Engineer: The target is competence protein F from Neisseriaceae: MGFLSFRLPQSEACLLCHDSGAGKGLCDACMKDLRVSASDAANVCPRCGGTSEGAAVCGQCQKEPPPFERLWASVEYAPPVSGILHRFKHRRDRSLAAPLVSLMASLPPPWLDDVRIDAVLAMPLSRERRLFRGFNQCDELAEALAKLYGWQVLPHNSVFRQASAPQSTLPFEARKKNVRGAFRVDACVKERNVLLIDDVLTSGETLRECARMLRRSGSSSVFCWTLAISKLKIF

The starting minibinder is: MSEQRFRVEPNRPLEDVTPDELAGVLDIVSEEAGAVEFDLESLESSRPGERLTLRARRGGRPATATATQRGLELRLTLTEEDR

Modelled complex:
Amino acid sequence: MGFLSFRLPQSEACLLCHDSGAGKGLCDACMKDLRVSASDAANVCPRCGGTSEGAAVCGQCQKEPPPFERLWASVEYAPPVSGILHRFKHRRDRSLAAPLVSLMASLPPPWLDDVRIDAVLAMPLSRERRLFRGFNQCDELAEALAKLYGWQVLPHNSVFRQASAPQSTLPFEARKKNVRGAFRVDACVKERNVLLIDDVLTSGETLRECARMLRRSGSSSVFCWTLAISKLKIF
Amino acid sequence: MSEQRFRVEPNRPLEDVTPDELAGVLDIVSEEAGAVEFDLESLESSRPGERLTLRARRGGRPATATATQRGLELRLTLTEEDR
């Protein structure tokens, strides 16, 4: 029995520049462009990922240590990363997960080989976001990273993110303190080293609160790996 | 009416900021401000470098977002519409 017909593989158009030849959804040139925003391990605080010359633990972390041991953001949040993340979050284009994971894996935490990760947890969406999107981008990142590194992903119902207050009645101002008590931990995380995955680190209050609740539920250590870190300042 | 000020560095006139770049900034604003969603397809510009206007929703209610730039600061104002 011979072939009567078959489909040849076709080059994928790059999701960013639209040129052909994108093996993982982004062409090599666009991947190189994204790496321009790579975090410099020599100039970030190993605890919080903020700017710190010589990789010293920054003054804020010395004053008030975060509940997580280490944090790494692979890139700074800026174009073109910000645009790709927007499409990933809002257009439900799951094909962007693979190139974003490739970017993260090419820029891993400098401490990753020095720690033992027992389980991976994706940062859950807020209740409002679950209702509108139906898709958690952090689940896609965490699952793909776990497959790549051979890690176990915590079940999706292991942690729930709850709204602290009705958002429609709050002023437009930032609501950083609104994350207190926002997480309920339902899984056994006792004595586990948990790697928390998020797409963008902003003020870090959400990561701190989630990590705090994990530690209160018995996790041994919490580590954080985000795709990007935002330097946005709010006044 | 409420106002939020953000320090961003587009380093370009506001009319030269692409929709994708603005979307990225607005995503961060949305995370900090709570349940706000911006409709980028509704983006309007009054004049080059002056102000951008787009529709938004806050808690399901329609609103108008305006953005102005002063140096490296983006100032975003959200005005909820009457019911």
């Amino acid at each position: 029995m011979g072939f009567l017909s078959f489909r040849l593989p076709q080059s994928e158009a790059c999701l960013l520049c639209h040129d052909s030849g994108a093996g993982k959804g982004l062409c090599d040139a666009c991947m190189k462009d994204l790496r321009v925003s790579a975090s410099d391990a020599a100039n970030v605080c190993p605890r919080c990922g903020g700017t710190s010359e010589g990789a010293a633990v920054c003054g804020q972390c010395q004053k008030e240590p975060p509940p997580f041991e280490r944090l790494w953001a692979s890139v700074e949040y800026a174009p073109p990363v910000s645009g790709i993340l927007h499409r990933f979050k809002h257009r439900r284009d799951r094909s962007l997960a693979a190139p974003l994971v490739s970017l993260m894996a090419s820029l891993p935490p400098p401490w990753l080989d020095d720690v033992r990760i027992d389980a991976v947890l994706a940062m859950p969406l807020s209740r409002e976001r679950r209702l509108f999107r139906g898709f958690n981008q952090c689940d896609e990142l965490a699952e793909a990273l776990a497959k790549l590194y051979g890690w176990q992903v915590l079940p999706h119902n292991s942690v729930f993110r709850q709204a602290s207050a009705p958002q429609s009645t709050l002023p437009f101002e930032a609501r950083k303190k609104n994350v207190r008590g926002a997480f309920r931990v339902d899984a056994c995380v006792k004595e586990r080293n948990v790697l928390l995955i998020d797409d963008v680190l902003t003020s870090g209050e959400t990561l701190r609160e989630c990590a705090r609740m994990l530690r209160r539920s018995g996790s041994s250590s919490v580590f954080c790996w985000t795709l990007a870190i935002s330097k946005l300042k709010i006044f | 009416m409420s106002e939020q000020r953000f320090r961003v560095e587009p380093n370009r006139p506001l009319e030269d900021v692409t929709p994708d770049e603005l979307a990225g900034v607005l995503d961060i604003v949305s995370e900090e401000a709570g349940a706000v969603e911006f409709d980028l397809e509704s983006l309007e510009s009054s004049r080059p470098g002056e102000r951008l206007t787009l529709r938004a929703r806050r808690g399901g209610r329609p609103a108008t977002a305006t953005a102005t730039q002063r140096g490296l600061e983006l100032r975003l104002t959200l005005t909820e519409e009457d019911r």

Analyst: Every structure and binding outcome here is a computational prediction, not a measurement.

Engineer: The starting design has no reliable placement on the target, so the contacts of its helix residue Asp27 are unknown. Is binding preserved in the D27R mutant?

Analyst: No, predicted binding is reduced, so Asp27 stays. The placement remains uncertain, leaving no contacts to explain the drop.

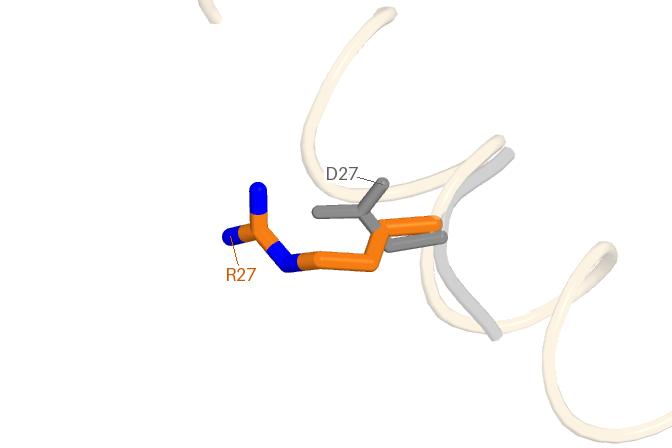
D27R, with the old binder overlaid on the new pose, the old side chain gray and the new orange; target residues, blue elsewhere, are too distant to draw. In every panel, a dashed line is a polar contact in that particular model; the discussion ignores those that don't recur across predictions.

Engineer: Arg58, in the binder's third strand, also has no known partner. Assume R58L were introduced. Is binding predicted to drop?

Analyst: No, it's predicted to rise, making this the best design so far. The binder now takes a defined position, yet Leu58 makes no consistent target contact, so the benefit may be indirect.

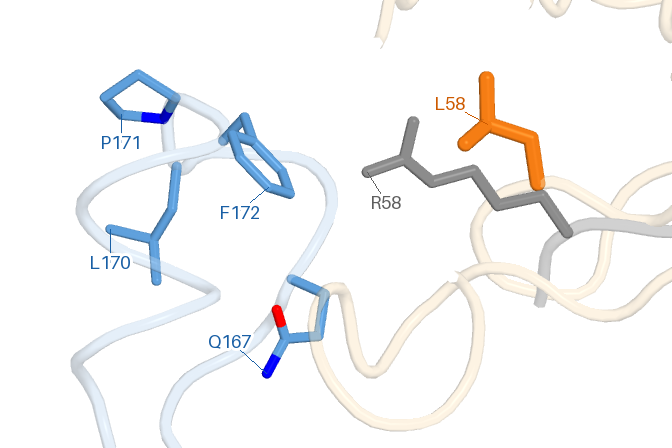
R58L, with target Gln167, Leu170, Pro171 and Phe172.

Engineer: In that design, second-strand Glu37 forms a salt bridge with target Arg129. Can you tell me whether E37Y damages the interface?

Analyst: Yes, binding likely suffers, and we keep Glu37. The mutant cannot be placed reliably, perhaps because neutral tyrosine cannot replace the charge pairing.

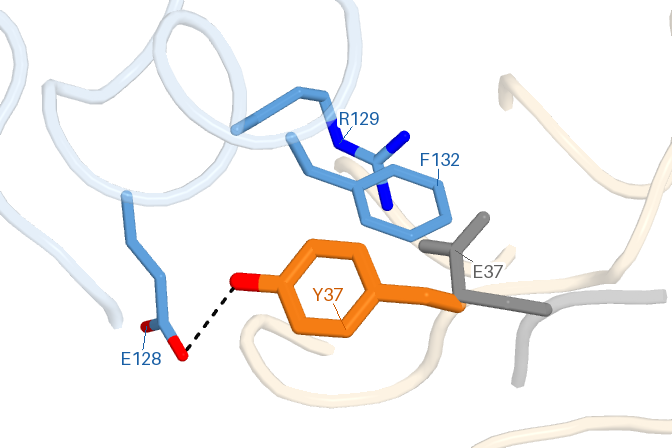
E37Y, with target Glu128, Arg129 and Phe132.

Engineer: The binder's helix residue Ser30 hydrogen-bonds through its backbone to target Arg129, while its loop residue Ala35 has no regular partner. Does S30Q+A35V make it stick better?

Analyst: No, predicted binding is worse, so neither is kept. The binding position becomes uncertain. Added bulk may be responsible, but neither replacement can be singled out.

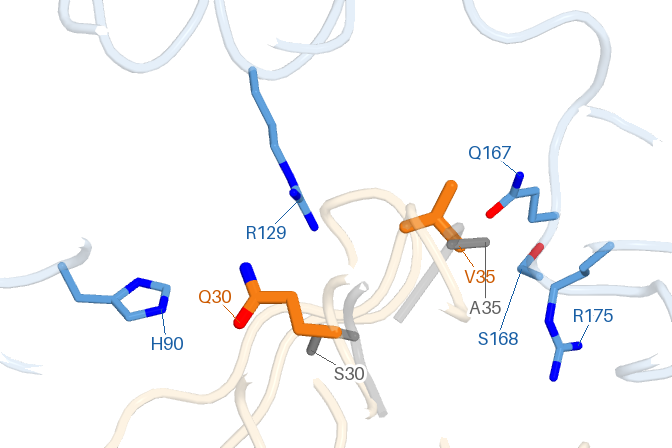
S30Q+A35V, with target His90, Arg129, Gln167, Ser168 and Arg175.

Engineer: Val29, on the binder's helix, rests against target Ile234. Is binding worse or better with V29Y?

Analyst: Far worse, by prediction, so Val29 stays. No dependable arrangement emerges, and the large ring may not fit where compact valine does.

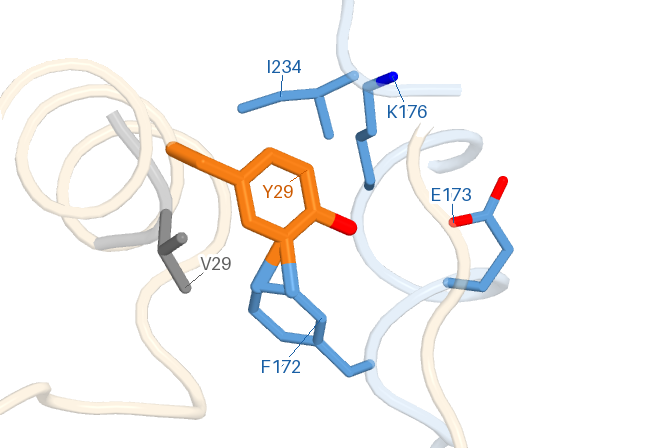
V29Y, with target Phe172, Glu173, Lys176 and Ile234.

Engineer: In the binder's loops, Val17 has no lasting target contact and Leu40 touches target His86. Is binding preserved in V17Y+L40Y?

Analyst: Preserved and greatly improved in the prediction, giving a new best design so far. Tyr40 lies against target His86 and His90, while Tyr17 grazes target Pro79. A ring spanning both histidines plausibly helps, though the replacements' contributions cannot be separated.

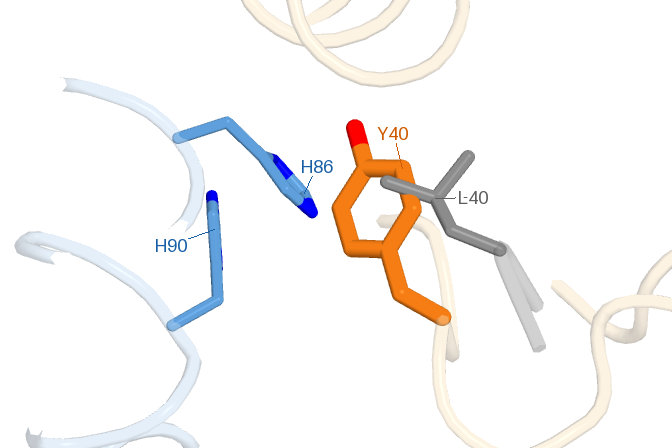
L40Y, with target His86 and His90.

Engineer: Binder Ala35 now brushes target Pro166. Assume A35L were introduced. Is binding predicted to drop?

Analyst: Yes, it's predicted to drop, so Ala35 remains. The Leu35 backbone hydrogen-bonds to target Arg129, and contacts appear elsewhere with target Ile234, Val200 and Ser203. Those gains don't explain the decline, though this loop may prefer a small residue.

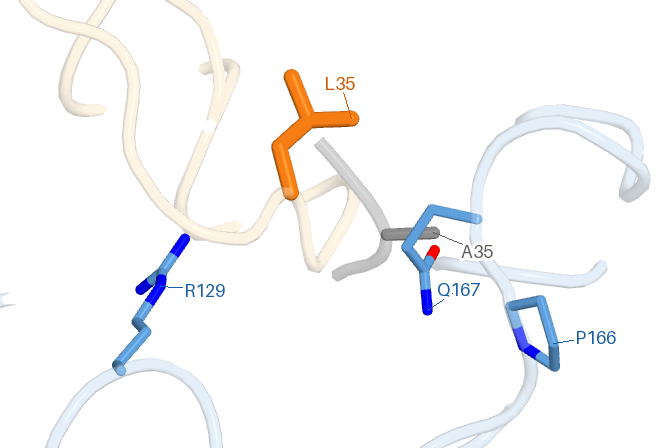
A35L, with target Arg129, Pro166 and Gln167.

Engineer: The binder's helix residue Ile28 nestles among target Tyr77, Thr202, Ser230, Leu232 and Ile234. Does I28F damage the interface?

Analyst: Yes, binding likely suffers badly, and Ile28 is retained. The binder loses its defined position, suggesting that this largely hydrophobic pocket accepts a branched chain but not a broad, rigid ring.

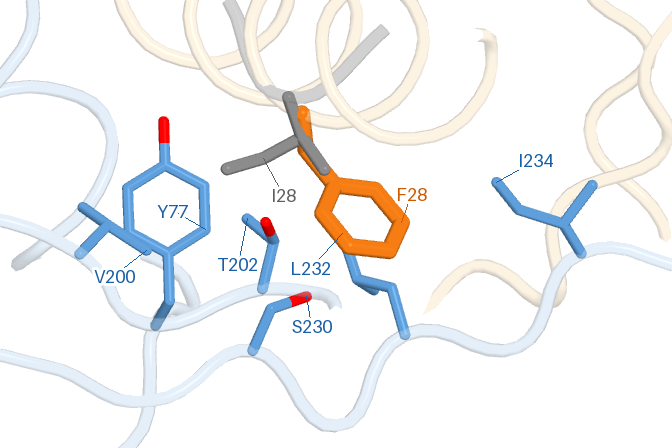
I28F, with target Tyr77, Val200, Thr202, Ser230, Leu232 and Ile234.

Engineer: Pro10, in a binder loop, has no persistent target contact. In your view, does P10D make the binder stick better?

Analyst: Yes, it improves predicted binding and joins the best design so far. Asp10 touches target Leu232, binder Arg12 gains a salt bridge to target Glu76, and binder Glu32 settles against target Ser203. Removing proline's backbone constraint may let the loop seat better.

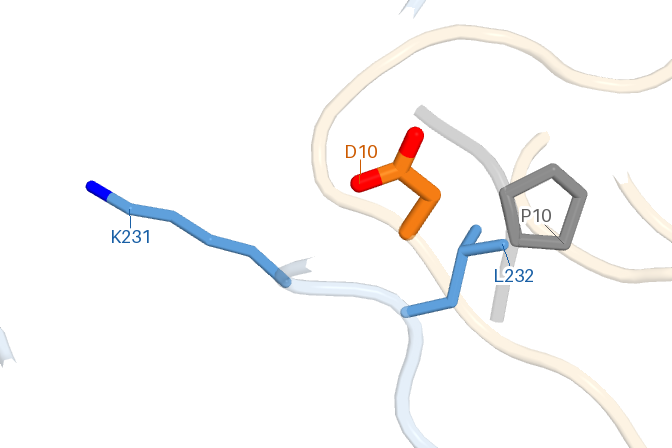
P10D, with the old binder overlaid on the new pose, beside target Lys231 and Leu232.

Engineer: On the binder's helix, Glu32 touches target Phe172 and Ile234, and hydrogen-bonds to target Thr202 and the Ser203 backbone. Is binding worse or better with E32D?

Analyst: Worse, as modelled, so Glu32 stays. Of those partners, Asp32 keeps only Ile234, although binder Glu31 gains a salt bridge to target Arg133. With the same charge but one carbon fewer, aspartate probably cannot reach the hydrogen-bonding site.

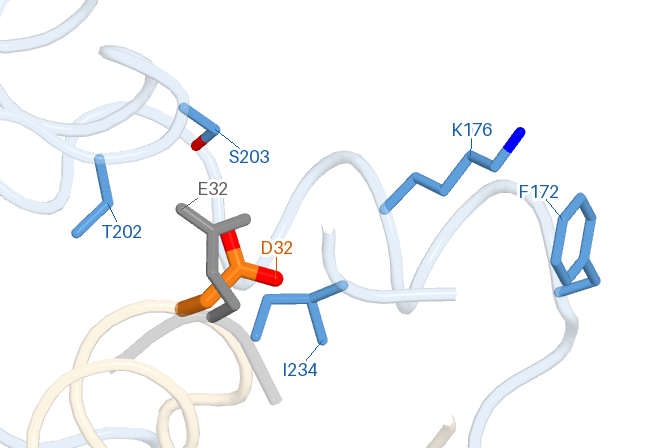
E32D, with target Phe172, Lys176, Thr202, Ser203 and Ile234.

Engineer: Arg5, in the binder's first strand, hydrogen-bonds through its backbone to target Arg175. Is binding preserved in R5F?

Analyst: No, it's predicted to be sharply reduced, and we keep Arg5. Phe5 only skims target Phe235. Contacts form elsewhere with target Lys233 and Phe132, but binder Val8 and Asp10 leave target Leu232, and the bridge to target Glu76 breaks. The whole strand may have shifted.

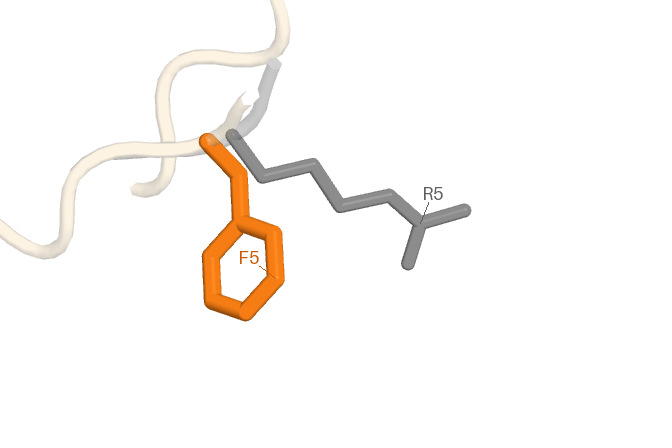
R5F, with no target residue near enough to draw.

Engineer: Neighbouring Gln4 lies against target Arg175, hydrogen-bonding to it and to the backbone of target Ser168. Assume Q4E were introduced. Is binding predicted to drop?

Analyst: No, it's predicted to stay level, and Gln4 remains. Glu4 forms a salt bridge with Arg175, and binder Ala33 meets target Phe172. These gains may simply offset the lost Ser168 bond.

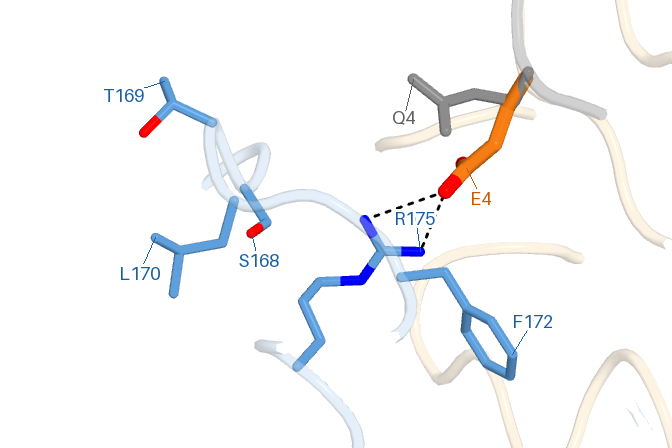
Q4E, with target Ser168, Thr169, Leu170, Phe172 and Arg175.

Engineer: Ala23, on the binder's helix, touches target His86. Would you be able to tell me whether A23N damages the interface?

Analyst: No, binding likely holds, but without a gain Ala23 stays. Asn23 still touches His86, suggesting room for a slightly larger residue. Binder Glu31 loses its salt bridge to target Lys89 at no evident net cost.

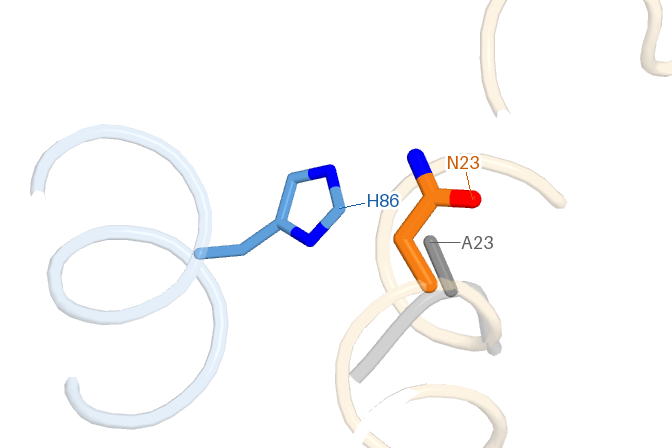
A23N, with target His86.

Engineer: Gly34, in a binder loop, makes glancing contact with target Lys177. Does G34D make the binder stick better?

Analyst: No, it makes predicted binding much worse, so Gly34 is kept. Asp34 hydrogen-bonds to target Ser164, but binder Glu31 ends up near the like-charged target Asp199. Elsewhere, contacts with target Leu232 and Glu76 give way to others with Lys233 and Ile234. The loop may need glycine's flexibility to keep the binder aligned.

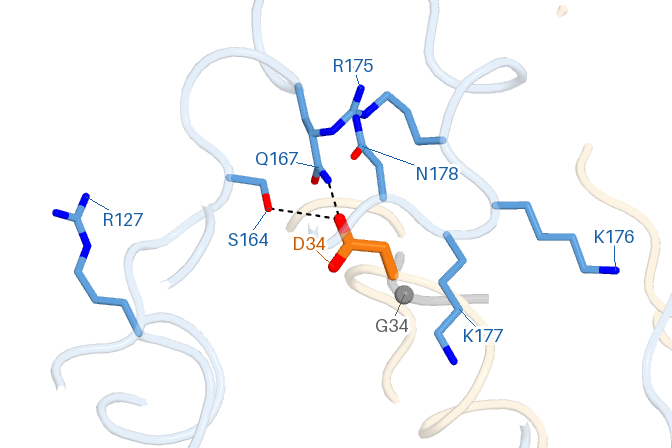
G34D, with target Arg127, Ser164, Gln167, Arg175, Lys176, Lys177 and Asn178.

Engineer: Binder Tyr17 now rests on target Pro79, and Glu31 on the binder's helix forms salt bridges with target Lys89 and Lys177. Is binding worse or better with Y17A+E31P?

Analyst: Far worse in the prediction, so neither is carried forward. No trustworthy placement remains. Proline removes the charge and may distort the helix, while alanine gives up the ring contact. Either or both could be responsible.

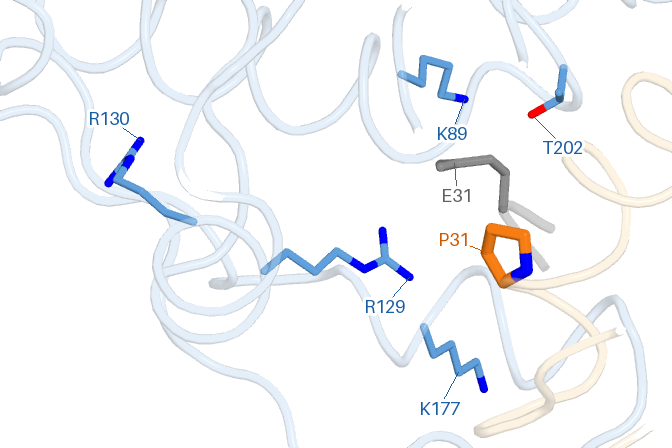
E31P, with target Lys89, Arg129, Arg130, Lys177 and Thr202.

Engineer: Binder Glu31 pairs with those lysines, and binder Tyr40 covers target His86 and His90. Is binding preserved in E31A+Y40R?

Analyst: No, predicted binding is reduced, and both are set aside. Ala31 only brushes target Arg129 and Thr202, and Arg40 keeps just His86. Binder Ile28 gains target Val200, but the bridge to target Glu76 disappears. Lost charge pairing and lost ring packing could both contribute.

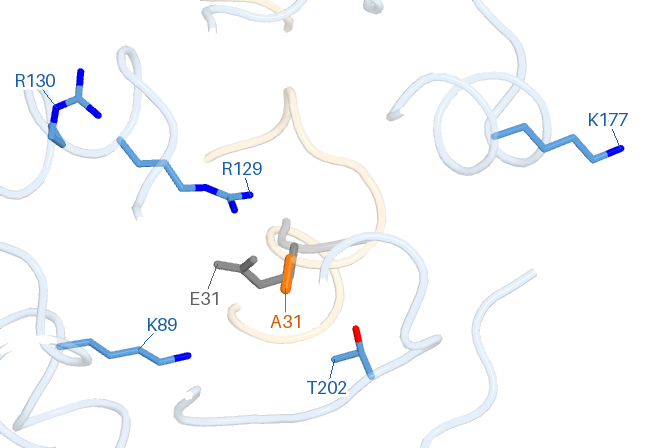
E31A, with target Lys89, Arg129, Arg130, Lys177 and Thr202.

Engineer: Which design is best overall?

Analyst: The one carrying P10D+V17Y+L40Y+R58L, predicted to bind far better than the start, with a confidently modelled interface: MSEQRFRVEDNRPLEDYTPDELAGVLDIVSEEAGAVEFDYESLESSRPGERLTLRARLGGRPATATATQRGLELRLTLTEEDR

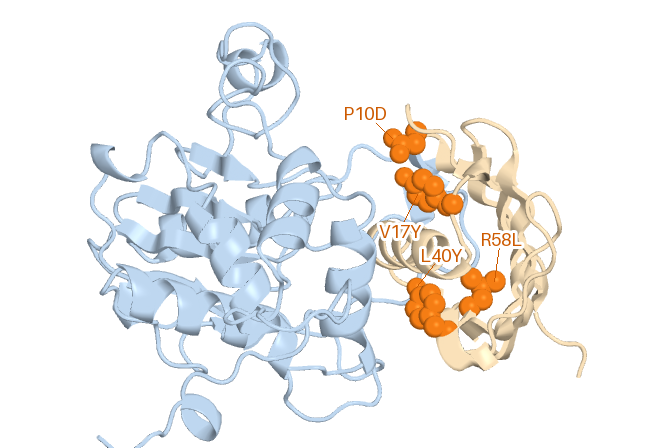
The final complex, with the target pale blue, the binder pale orange and side chains that differ from the start as orange spheres.

Engineer: What does this target want from a binder?

Analyst: On the binder's helix, the predictions favor branched hydrophobic residues: Ile28 in the pocket lined by target Tyr77, Leu232 and Ile234, with compact Val29 beside it. Acidic residues surround them. Binder Asp27 hydrogen-bonds to target His86 and His90, Glu31 pairs with target Lys89 and Lys177, and Glu32 has the length to reach target Thr202 and Ser203.

The binder's first strand pairs its backbone with target Lys233 and Phe235, while glutamine or glutamate at position 4 engages target Arg175. In the binder's loops, the predictions favor aspartate over proline at 10, with Arg12 reaching target Glu76, and the tyrosine pair at 17 and 40 against target Pro79 and the histidines.

They argue against aromatic rings at binder positions 5, 28, 29 and 37, reversing the charge at 27, shortening Glu32, and enlarging Gly34 or Ala35. Contacts are not the whole story, since Leu58 is favored without consistently touching the target.